A phenylalanine in a loop, flanked by polar residues and lying near a set of β-strands, marked the site studied on the clostridial protease complex subunit PrcB family protein. The binder was a nanobody of 117 residues. Every structure and every effect on binding described here was predicted by computation, and none was measured.

Target sequence: MKKAMIIALAAILLFPTACSKKEKVDFSSSIPSSNKKENSTVPSQEEEGKKISFETVDREQVPKTLMDRINILKKKRGFIYYKDDSSGYIYIAALMGERPTGGYVISVNNVEEYQDKIKVKVEERLPDKNQMVTMALTQPYTVVRIKSSKANIVVENQNGMKLEEIINDQ

Starting nanobody: DVQLVESGGGVVQPGGSLRLSCVASGYTSGIYEMGWYRQAPGKEREKVAHIFWSGNTDYADSAKGRFTISRDESKNTVYLQMNSLRPEDTAAYYCRALNFESGRSYWGQGTLVTVSS

This is the structural model for those sequences.
């Protein structure tokens, strides 16, 4: 019938640029040292993560083992990963879960390597108010690959909320 | 579909500079990551840099401090400014556009950069 009569994706997403700039606030240079408070302060996880390079993977280039799991799991919100021993890459898929329309996007914006973990920061984006979207269910996801030897992966969104690892293939 | 055309490659001496350009055309609605990749003879293609629609950038370790990716939306063009070039930067350089909704990438045909004394 009147399916998707109009799919206009001209939603101009204003960058909340001000917010992005804030984290570079970097008066880091004005903190010459780790100022300790009187209470011995530094939690065991105070170390600063090192930004590492990552590549957003074209869906056609996702390893079949991982893609098969994505196709089973993508209605769920969470993450899965696949280590490719032959290349040394770790592939990480972040799954937004099932959404009522098109226009939802998940992307990886930053990857940080710590002594004992990799932290993957994603942005989960809703359709803009004026965006015309398809009226079909979608299951948005993104895949990145990195080179790292760390086994522990944490994925969290722009609000600090975690995407949990999906352990089984139901 | 998106079409990408690179330009700006050439032969330079070590320490020189080049600016690569990638002009995008065709159907371009959507949210894209734009990037530069390179492939040296006998090696796998590797990321050099990418830029999100938000302006956020990411660089391979080999490019940090020497290369800058940027975008001019009014011209649908992405640039790679390459400074302090070294012989190991010799490669074919490819522009990539990845659509975040489809997960599909589009590639240009490449532009050759040769850094030699």
């Amino acid at each position: 019938m009147k399916k998707a009569m109009i799919i206009a994706l001209a939603a101009i997403l204003l960058f909340p640029t001000a917010c992005s700039k804030k984290e570079k606030v970097d008066f880091s240079s004005s903190i010459p040292s780790s100022n300790k408070k009187e209470n011995s302060t530094v939690p065991s996880q105070e170390e600063e993560g090192k930004k590492i390079s990552f590549e957003t993977v074209d869906r056609e280039q996702v390893p079949k083992t991982l893609m098969d799991r994505i196709n089973i799991l993508k209605k769920k919100r969470g993450f899965i990963y696949y280590k490719d021993d032959s290349s040394g890459y770790i592939y990480i898929a972040a799954l937004m879960g099932e959404r009522p329309t098109g226009g939802y996007v998940i992307s990886v914006n930053n990857v940080e390597e710590y002594q004992d973990k990799i932290k993957v920061k994603v942005e989960e984006r809703l359709p803009d108010k004026n965006q015309m979207v398809t009226m079909a269910l979608t299951q948005p996801y993104t895949v990145v690959r990195i080179k790292s030897s760390k086994a522990n992966i944490v994925v969290e969104n722009q609000n600090g909320m975690k995407l949990e690892e999906i352990i089984n293939d139901q | 579909d998106v079409q990408l055309v690179e330009s700006g490659g050439g032969v330079v001496q070590p320490g020189g500079s080049l600016r690569l350009s990638c002009v995008a055309s065709g159907y371009t609605s959507g949210i894209y990551e734009m990037g530069w990749y390179r492939q040296a003879p006998g090696k796998e293609r590797e990321k050099v840099a990418h830029i999100f629609w938000s302006g956020n950038t990411d660089y391979a370790d080999s490019a940090k401090g020497r290369f800058t990716i940027s975008r001019d939306e009014s011209k649908n063009t992405v640039y790679l400014q390459m400074n302090s070039l070294r012989p190991e930067d010799t490669a074919a350089y490819y522009c990539r556009a990845l659509n975040f909704e489809s997960g599909r990438s589009y590639w240009g045909q490449g532009t050759l950069v040769t850094v030699s004394s």

Numbering runs sequentially along each chain, without an antibody scheme. At the start, the nanobody's CDR2 gathered around that phenylalanine, target Phe54, while CDR3 lay along target Thr56 to Arg59 and reached the strand bearing Val105 and Ser107. Each step was compared with the parent sequence, the best design up to that point. Edited residues are always the nanobody's, and the partners they touched are the target's. Both chains have an Asp58.

The first step changed isoleucine 31 to leucine, arginine 96 to glycine, glycine 103 to arginine and serine 105 to leucine. Ile31 in CDR1 had rested on Val105, while the others, all in CDR3, had hydrogen-bonded to the Thr56 backbone, the Arg59 backbone and target Asp58, respectively. Predicted affinity decreased sharply. No reliable pose emerged, possibly because several polar anchors were disturbed together.

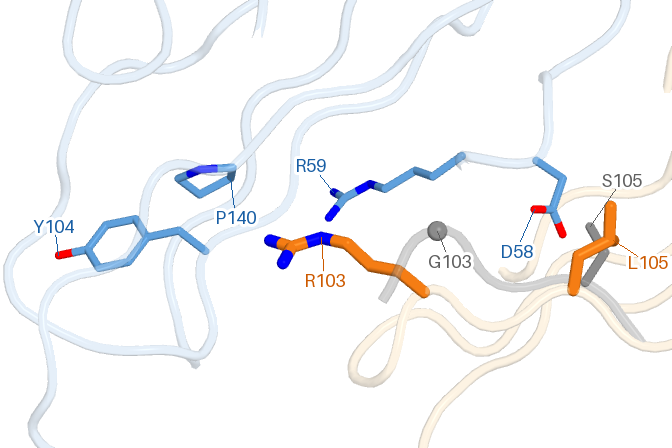
Glycine 103 to arginine and serine 105 to leucine near target Asp58 and Arg59, with old side chains gray, new ones orange and target residues blue. Here and below, any dashes link polar atoms that lie close in one sampled model; a bond that most other predictions lack is treated as absent in the text.

Next came tryptophan 53 to isoleucine, asparagine 56 to tyrosine, arginine 96 to leucine and serine 102 to tryptophan. Trp53 had lain against Arg125 and Arg96 had bonded to Thr56, whereas Asn56 and Ser102 only grazed Asn109 and Arg59. The variant scored far below the parent sequence. Its placement was uncertain, though leucine could not have supplied the arginine's hydrogen bond.

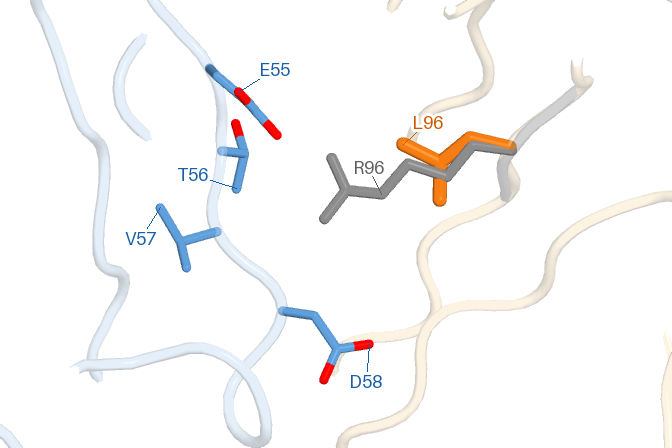
Arginine 96 to leucine beside target Glu55 to Asp58.

The third step changed phenylalanine 52 to lysine in CDR2, where the ring had packed against Phe54, Val108 and Asn109. This was predicted to be beneficial and was carried forward. In a shifted pose, lysine still leaned on Phe54 and also hydrogen-bonded to Ser107 and the Val108 backbone. Its long chain probably preserved some nonpolar contact while its amino group reached oxygens that a phenyl ring could not satisfy.

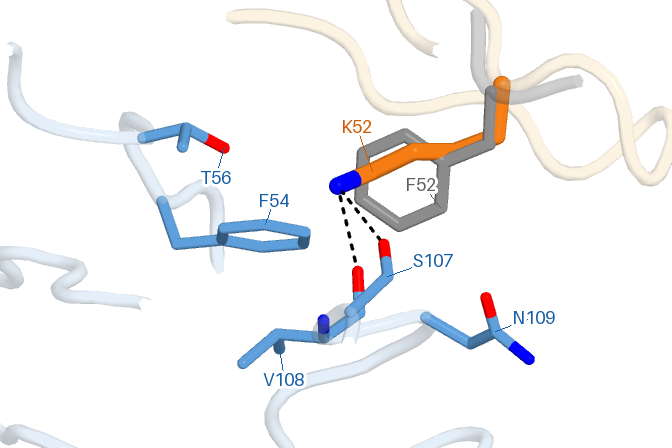
Phenylalanine 52 to lysine among target Phe54, Ser107, Val108 and Asn109.

The fourth step combined lysine 52 to leucine, aspartate 58 to isoleucine, arginine 96 to methionine and glycine 103 to tyrosine. Besides the new lysine contacts, these positions supplied bonds to Ser53 and the Phe54, Thr56 and Arg59 backbones, and Arg96 now formed a salt bridge with target Asp58. Computed affinity fell steeply. The model found no dependable pose, plausibly because nonpolar groups had replaced charged ones facing polar partners.

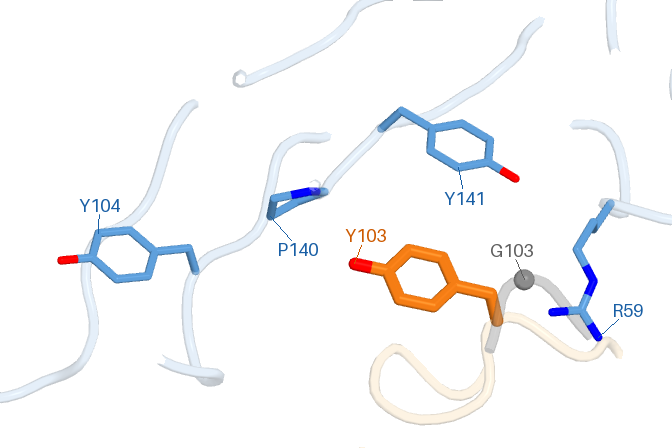
Glycine 103 to tyrosine near target Arg59, Pro140 and Tyr141.

Asparagine 56 to glycine and serine 105 to tyrosine followed, replacing residues that had packed on Asn109 and hydrogen-bonded to target Asp58. The pair was predicted to be strongly deleterious. The complex was left undefined, and either lost packing or crowding by tyrosine could have been responsible.

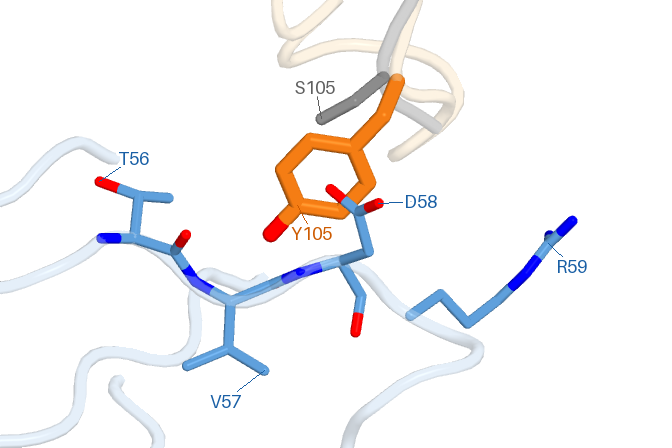
Serine 105 to tyrosine beside target Thr56 to Arg59.

The sixth step changed phenylalanine 100 to tryptophan, at a CDR3 position that had covered Val105 and Ser107. It scored far below the parent sequence. Tryptophan kept the Val105 contact but lost Ser107, suggesting that the larger ring fitted this strand surface poorly.

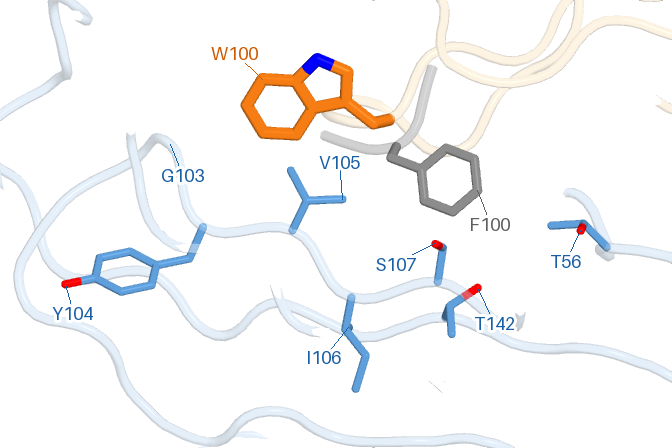
Phenylalanine 100 to tryptophan by target Val105, Ile106 and Ser107.

Arginine 104 to proline was then paired with serine 105 to glycine. The arginine had only brushed target Asp58 and Glu60, while the serine bonded to that aspartate. A large decrease in affinity was predicted. No credible pose remained, perhaps because the edits removed a hydroxyl and altered the loop's backbone preferences.

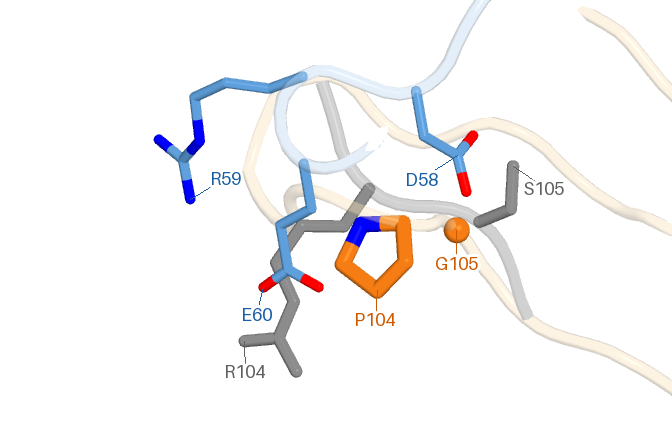
Arginine 104 to proline and serine 105 to glycine near target Asp58, Arg59 and Glu60.

The eighth step changed lysine 52 to threonine and arginine 96 to isoleucine, the former having bonded to Ser107 and Val108 and the latter to Thr56 and target Asp58. Predicted affinity dropped greatly. The nanobody could not be placed reliably, and both short, branched replacements probably lacked the reach and charge of the originals.

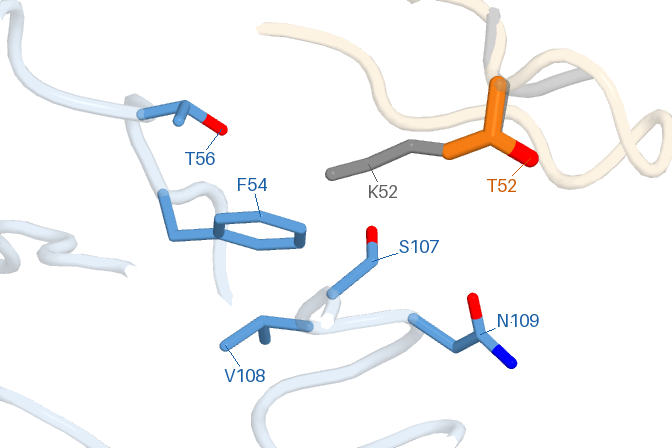
Lysine 52 to threonine near target Phe54, Ser107 and Val108.

Arginine 104 to aspartate reversed the charge of a residue on the fringe of target Asp58 and Glu60. This was predicted to be deleterious. The aspartate made only glancing contact with target Asp58, and repulsion from the acidic patch was the likely cost, since charges act without close packing.

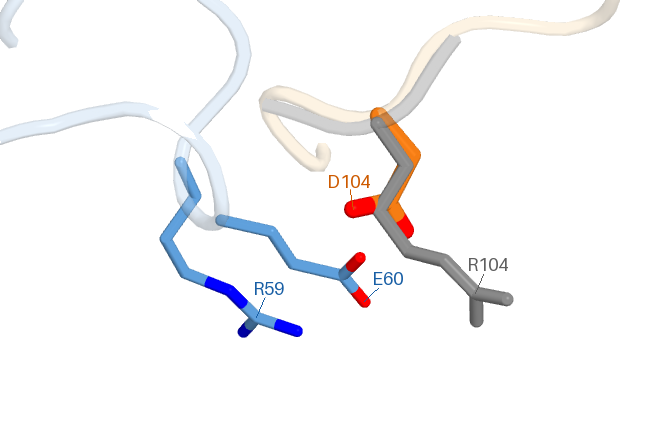
Arginine 104 to aspartate near target Arg59 and Glu60.

In the tenth step, tyrosine 59 to tryptophan accompanied serine 105 to glutamine. Tyr59 had bonded through its backbone to Ser53, and Ser105 to target Asp58. The design scored well below the parent sequence, by a wide margin. Without a trustworthy pose the cause stayed open, although glutamine may have been too long for the serine's bond.

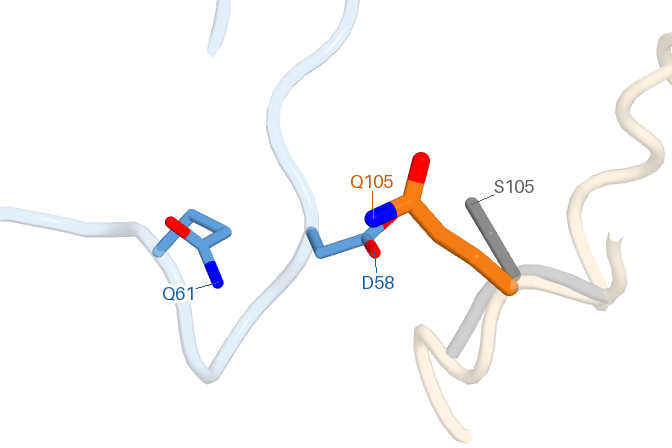
Serine 105 to glutamine near target Asp58 and Gln61.

The next step made aspartate 58 to glutamate, leucine 98 to proline, arginine 104 to tyrosine and serine 105 to arginine. The aspartate had engaged Ser53 and Phe54, Leu98 had packed on Thr56, and the remaining pair had faced target Asp58. The set was predicted to be highly deleterious. It gave no settled pose, and distortion of CDR3 by proline was just one possible cause.

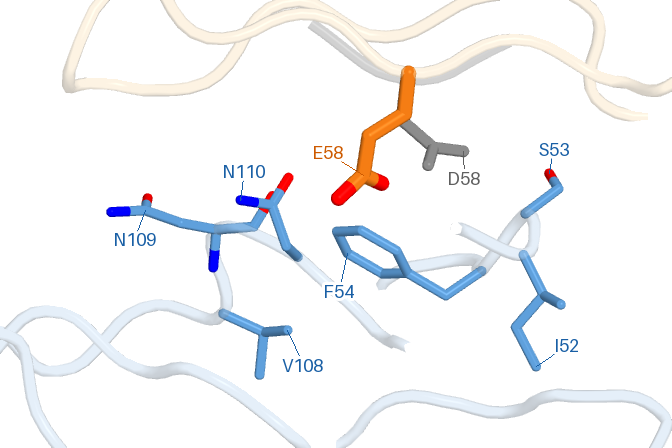
Aspartate 58 to glutamate beside target Ile52, Ser53 and Phe54.

The twelfth step introduced serine 54 to aspartate, aspartate 58 to glycine, leucine 98 to asparagine and glycine 103 to proline. Ser54 had skirted Asn109, Glu123 and Arg125, while the others had held Ser53 and Phe54, Thr56, and Arg59, respectively. Modelled affinity decreased severely. No pose was convincing, perhaps partly because glycine has no carboxylate and proline no backbone hydrogen to donate.

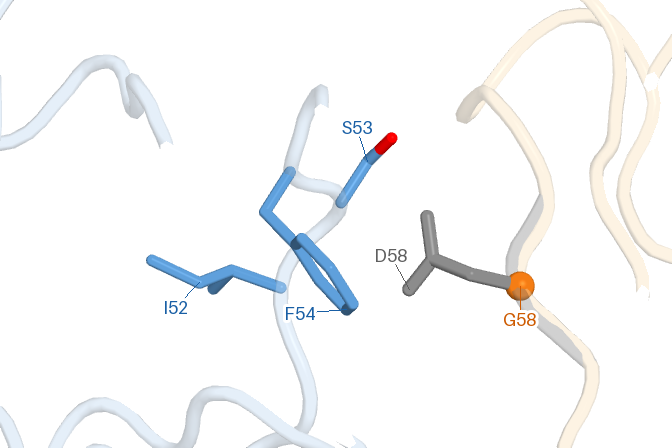
Aspartate 58 to glycine beside target Ser53 and Phe54.

Aspartate 58 to serine was then tried with phenylalanine 100 to tryptophan, altering the contacts with Ser53 and Phe54 and with Val105 and Ser107. The result scored far below the parent sequence. Serine still touched Phe54 but lost the hydrogen bonds, and tryptophan left the strand and merely grazed Arg59. Because the tryptophan had been costly alone, the serine's share was unclear.

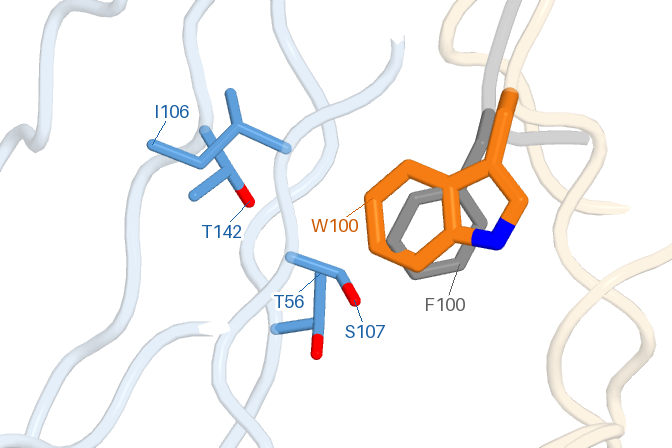
Phenylalanine 100 to tryptophan near target Thr56, Ile106 and Ser107.

The fourteenth step changed tyrosine 32 to tryptophan and serine 54 to glutamine. Tyr32 had packed on Val105, and Ser54 had scarcely reached Asn109, Glu123 and Arg125. Predicted affinity increased, and both edits entered the parent sequence. Trp32 made no lasting contact, but Gln54 hydrogen-bonded to Glu123. Elsewhere, Ile31 regained Val105, Lys52 bonded to Asn109, and Arg96 lost its salt bridge. The longer amide may have bridged a gap that serine could not, though neither edit was tested alone.

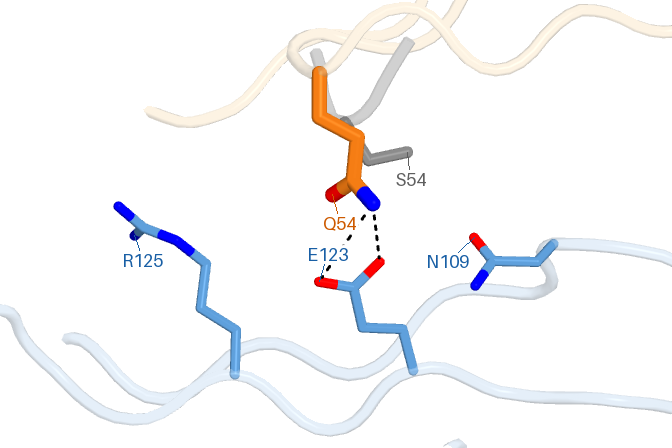
Serine 54 to glutamine near target Asn109, Glu123 and Arg125.

Tryptophan 53 to tyrosine followed, at a CDR2 position then packed against Ser107 and Arg125. It was predicted to be neutral and was not retained. In a shifted pose the tyrosine hardly met Arg125, but Lys52 gained a salt bridge to Glu123, which may have offset the lost packing.

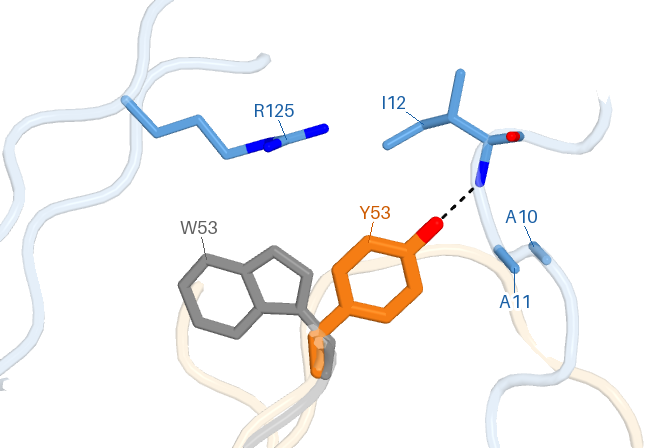
Tryptophan 53 to tyrosine near target Ile12 and Arg125.

The sixteenth step changed only arginine 96 to histidine, replacing a hydrogen-bond donor to the Thr56 backbone. Computed affinity decreased drastically. No reliable pose survived, suggesting a need for arginine's length and charge, in keeping with every earlier variant at this position.

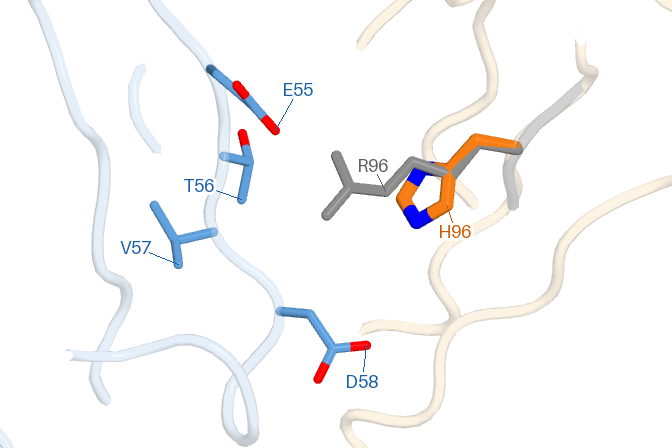
Arginine 96 to histidine beside target Glu55 to Asp58.

Tryptophan 32 to tyrosine, tryptophan 53 to tyrosine, tyrosine 59 to phenylalanine and leucine 98 to phenylalanine came next. Trp32 had lacked a steady partner, Trp53 had covered Ser107 and Arg125, Tyr59 had made a backbone bond to Ser53, and Leu98 had touched Thr56. The combination scored above the parent sequence and replaced it. As the pose shifted, Tyr53 hydrogen-bonded to Ser107 and Glu123 and packed on Glu123 and Arg125. Phe98 spanned Thr56 and target Asp58, and the Arg96 salt bridge returned. Phe59 kept the backbone bond, while Tyr32 stayed out of steady contact. Since tyrosine 53 alone had been neutral, the gain probably depended on its companions.

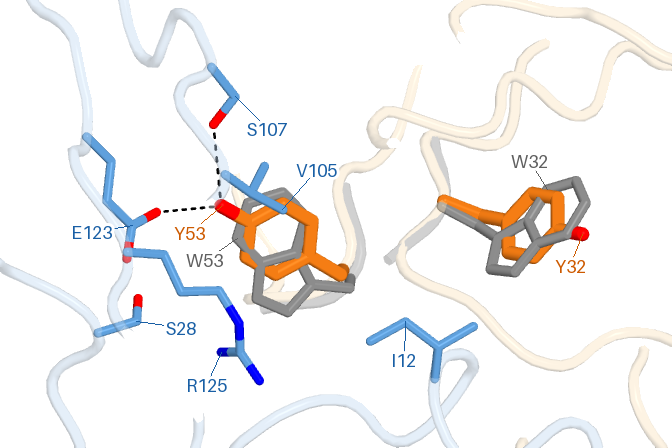
Tryptophan 53 to tyrosine and tryptophan 32 to tyrosine near target Val105, Ser107, Glu123 and Arg125.

The eighteenth step made glycine 30 to glutamine, glycine 55 to glutamate, threonine 57 to serine and glycine 103 to lysine. The first two had no stable partners, and the others bonded through their backbones to Lys51 and Arg59. Predicted affinity decreased. Both bonds persisted and Lys103 packed on Arg59 and Tyr141, but the pose moved, parting Tyr53 from Glu123 and Ile31 from Val105. Those losses may have outweighed the added packing.

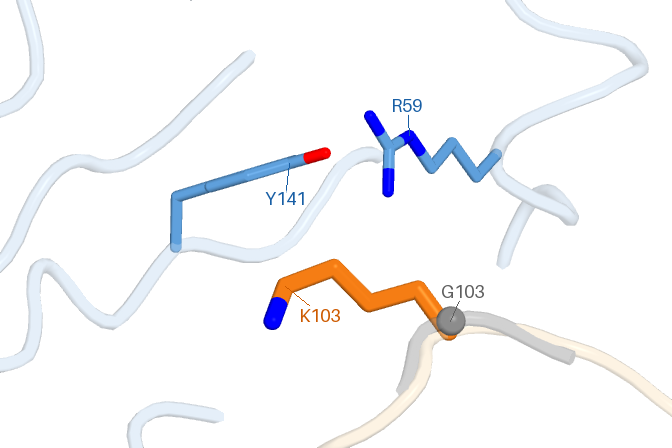
Glycine 103 to lysine near target Arg59 and Tyr141.

The best design was therefore that of the seventeenth step, which scored far above the start and had a confidently modelled interface. It differed from the start in carrying Lys52, Tyr53, Gln54, Phe59 and Phe98.

Final nanobody: DVQLVESGGGVVQPGGSLRLSCVASGYTSGIYEMGWYRQAPGKEREKVAHIKYQGNTDFADSAKGRFTISRDESKNTVYLQMNSLRPEDTAAYYCRAFNFESGRSYWGQGTLVTVSS

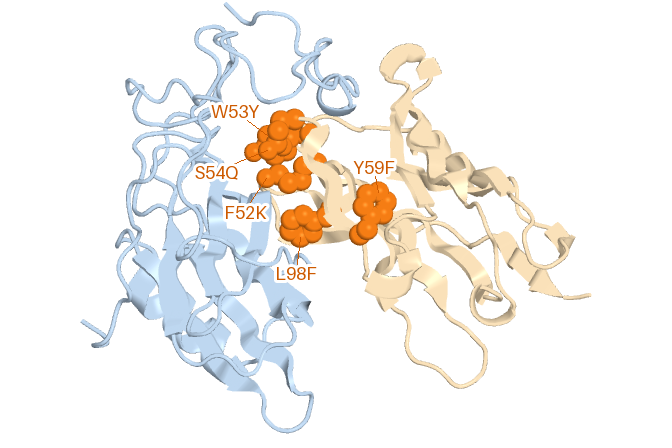
The final complex, with the target pale blue, the nanobody pale orange and side chains that differ from the start as orange spheres.

The predictions favored a binder that met this target's polar surface with well-placed hydrogen bonds. Facing target Ser107 to Asn109, Glu123 and Arg125, they favored a long donor at nanobody position 52, a hydroxyl-bearing ring at 53 and an amide at 54, although only lysine 52 was beneficial in isolation. Along the target loop from Ser53 to Arg59, the best design kept Asp58, Arg96, Gly103 and Ser105 for hydrogen bonding and laid Phe98 over Thr56. Phenylalanine at 100 suited target Val105 and Ser107. The clearest things to avoid were histidine in place of Arg96, a larger ring at 100 and a negative charge at 104. Every variant altering nanobody Asp58, Gly103 or Ser105 also scored lower, but always alongside other edits, so the case for preserving them was less direct.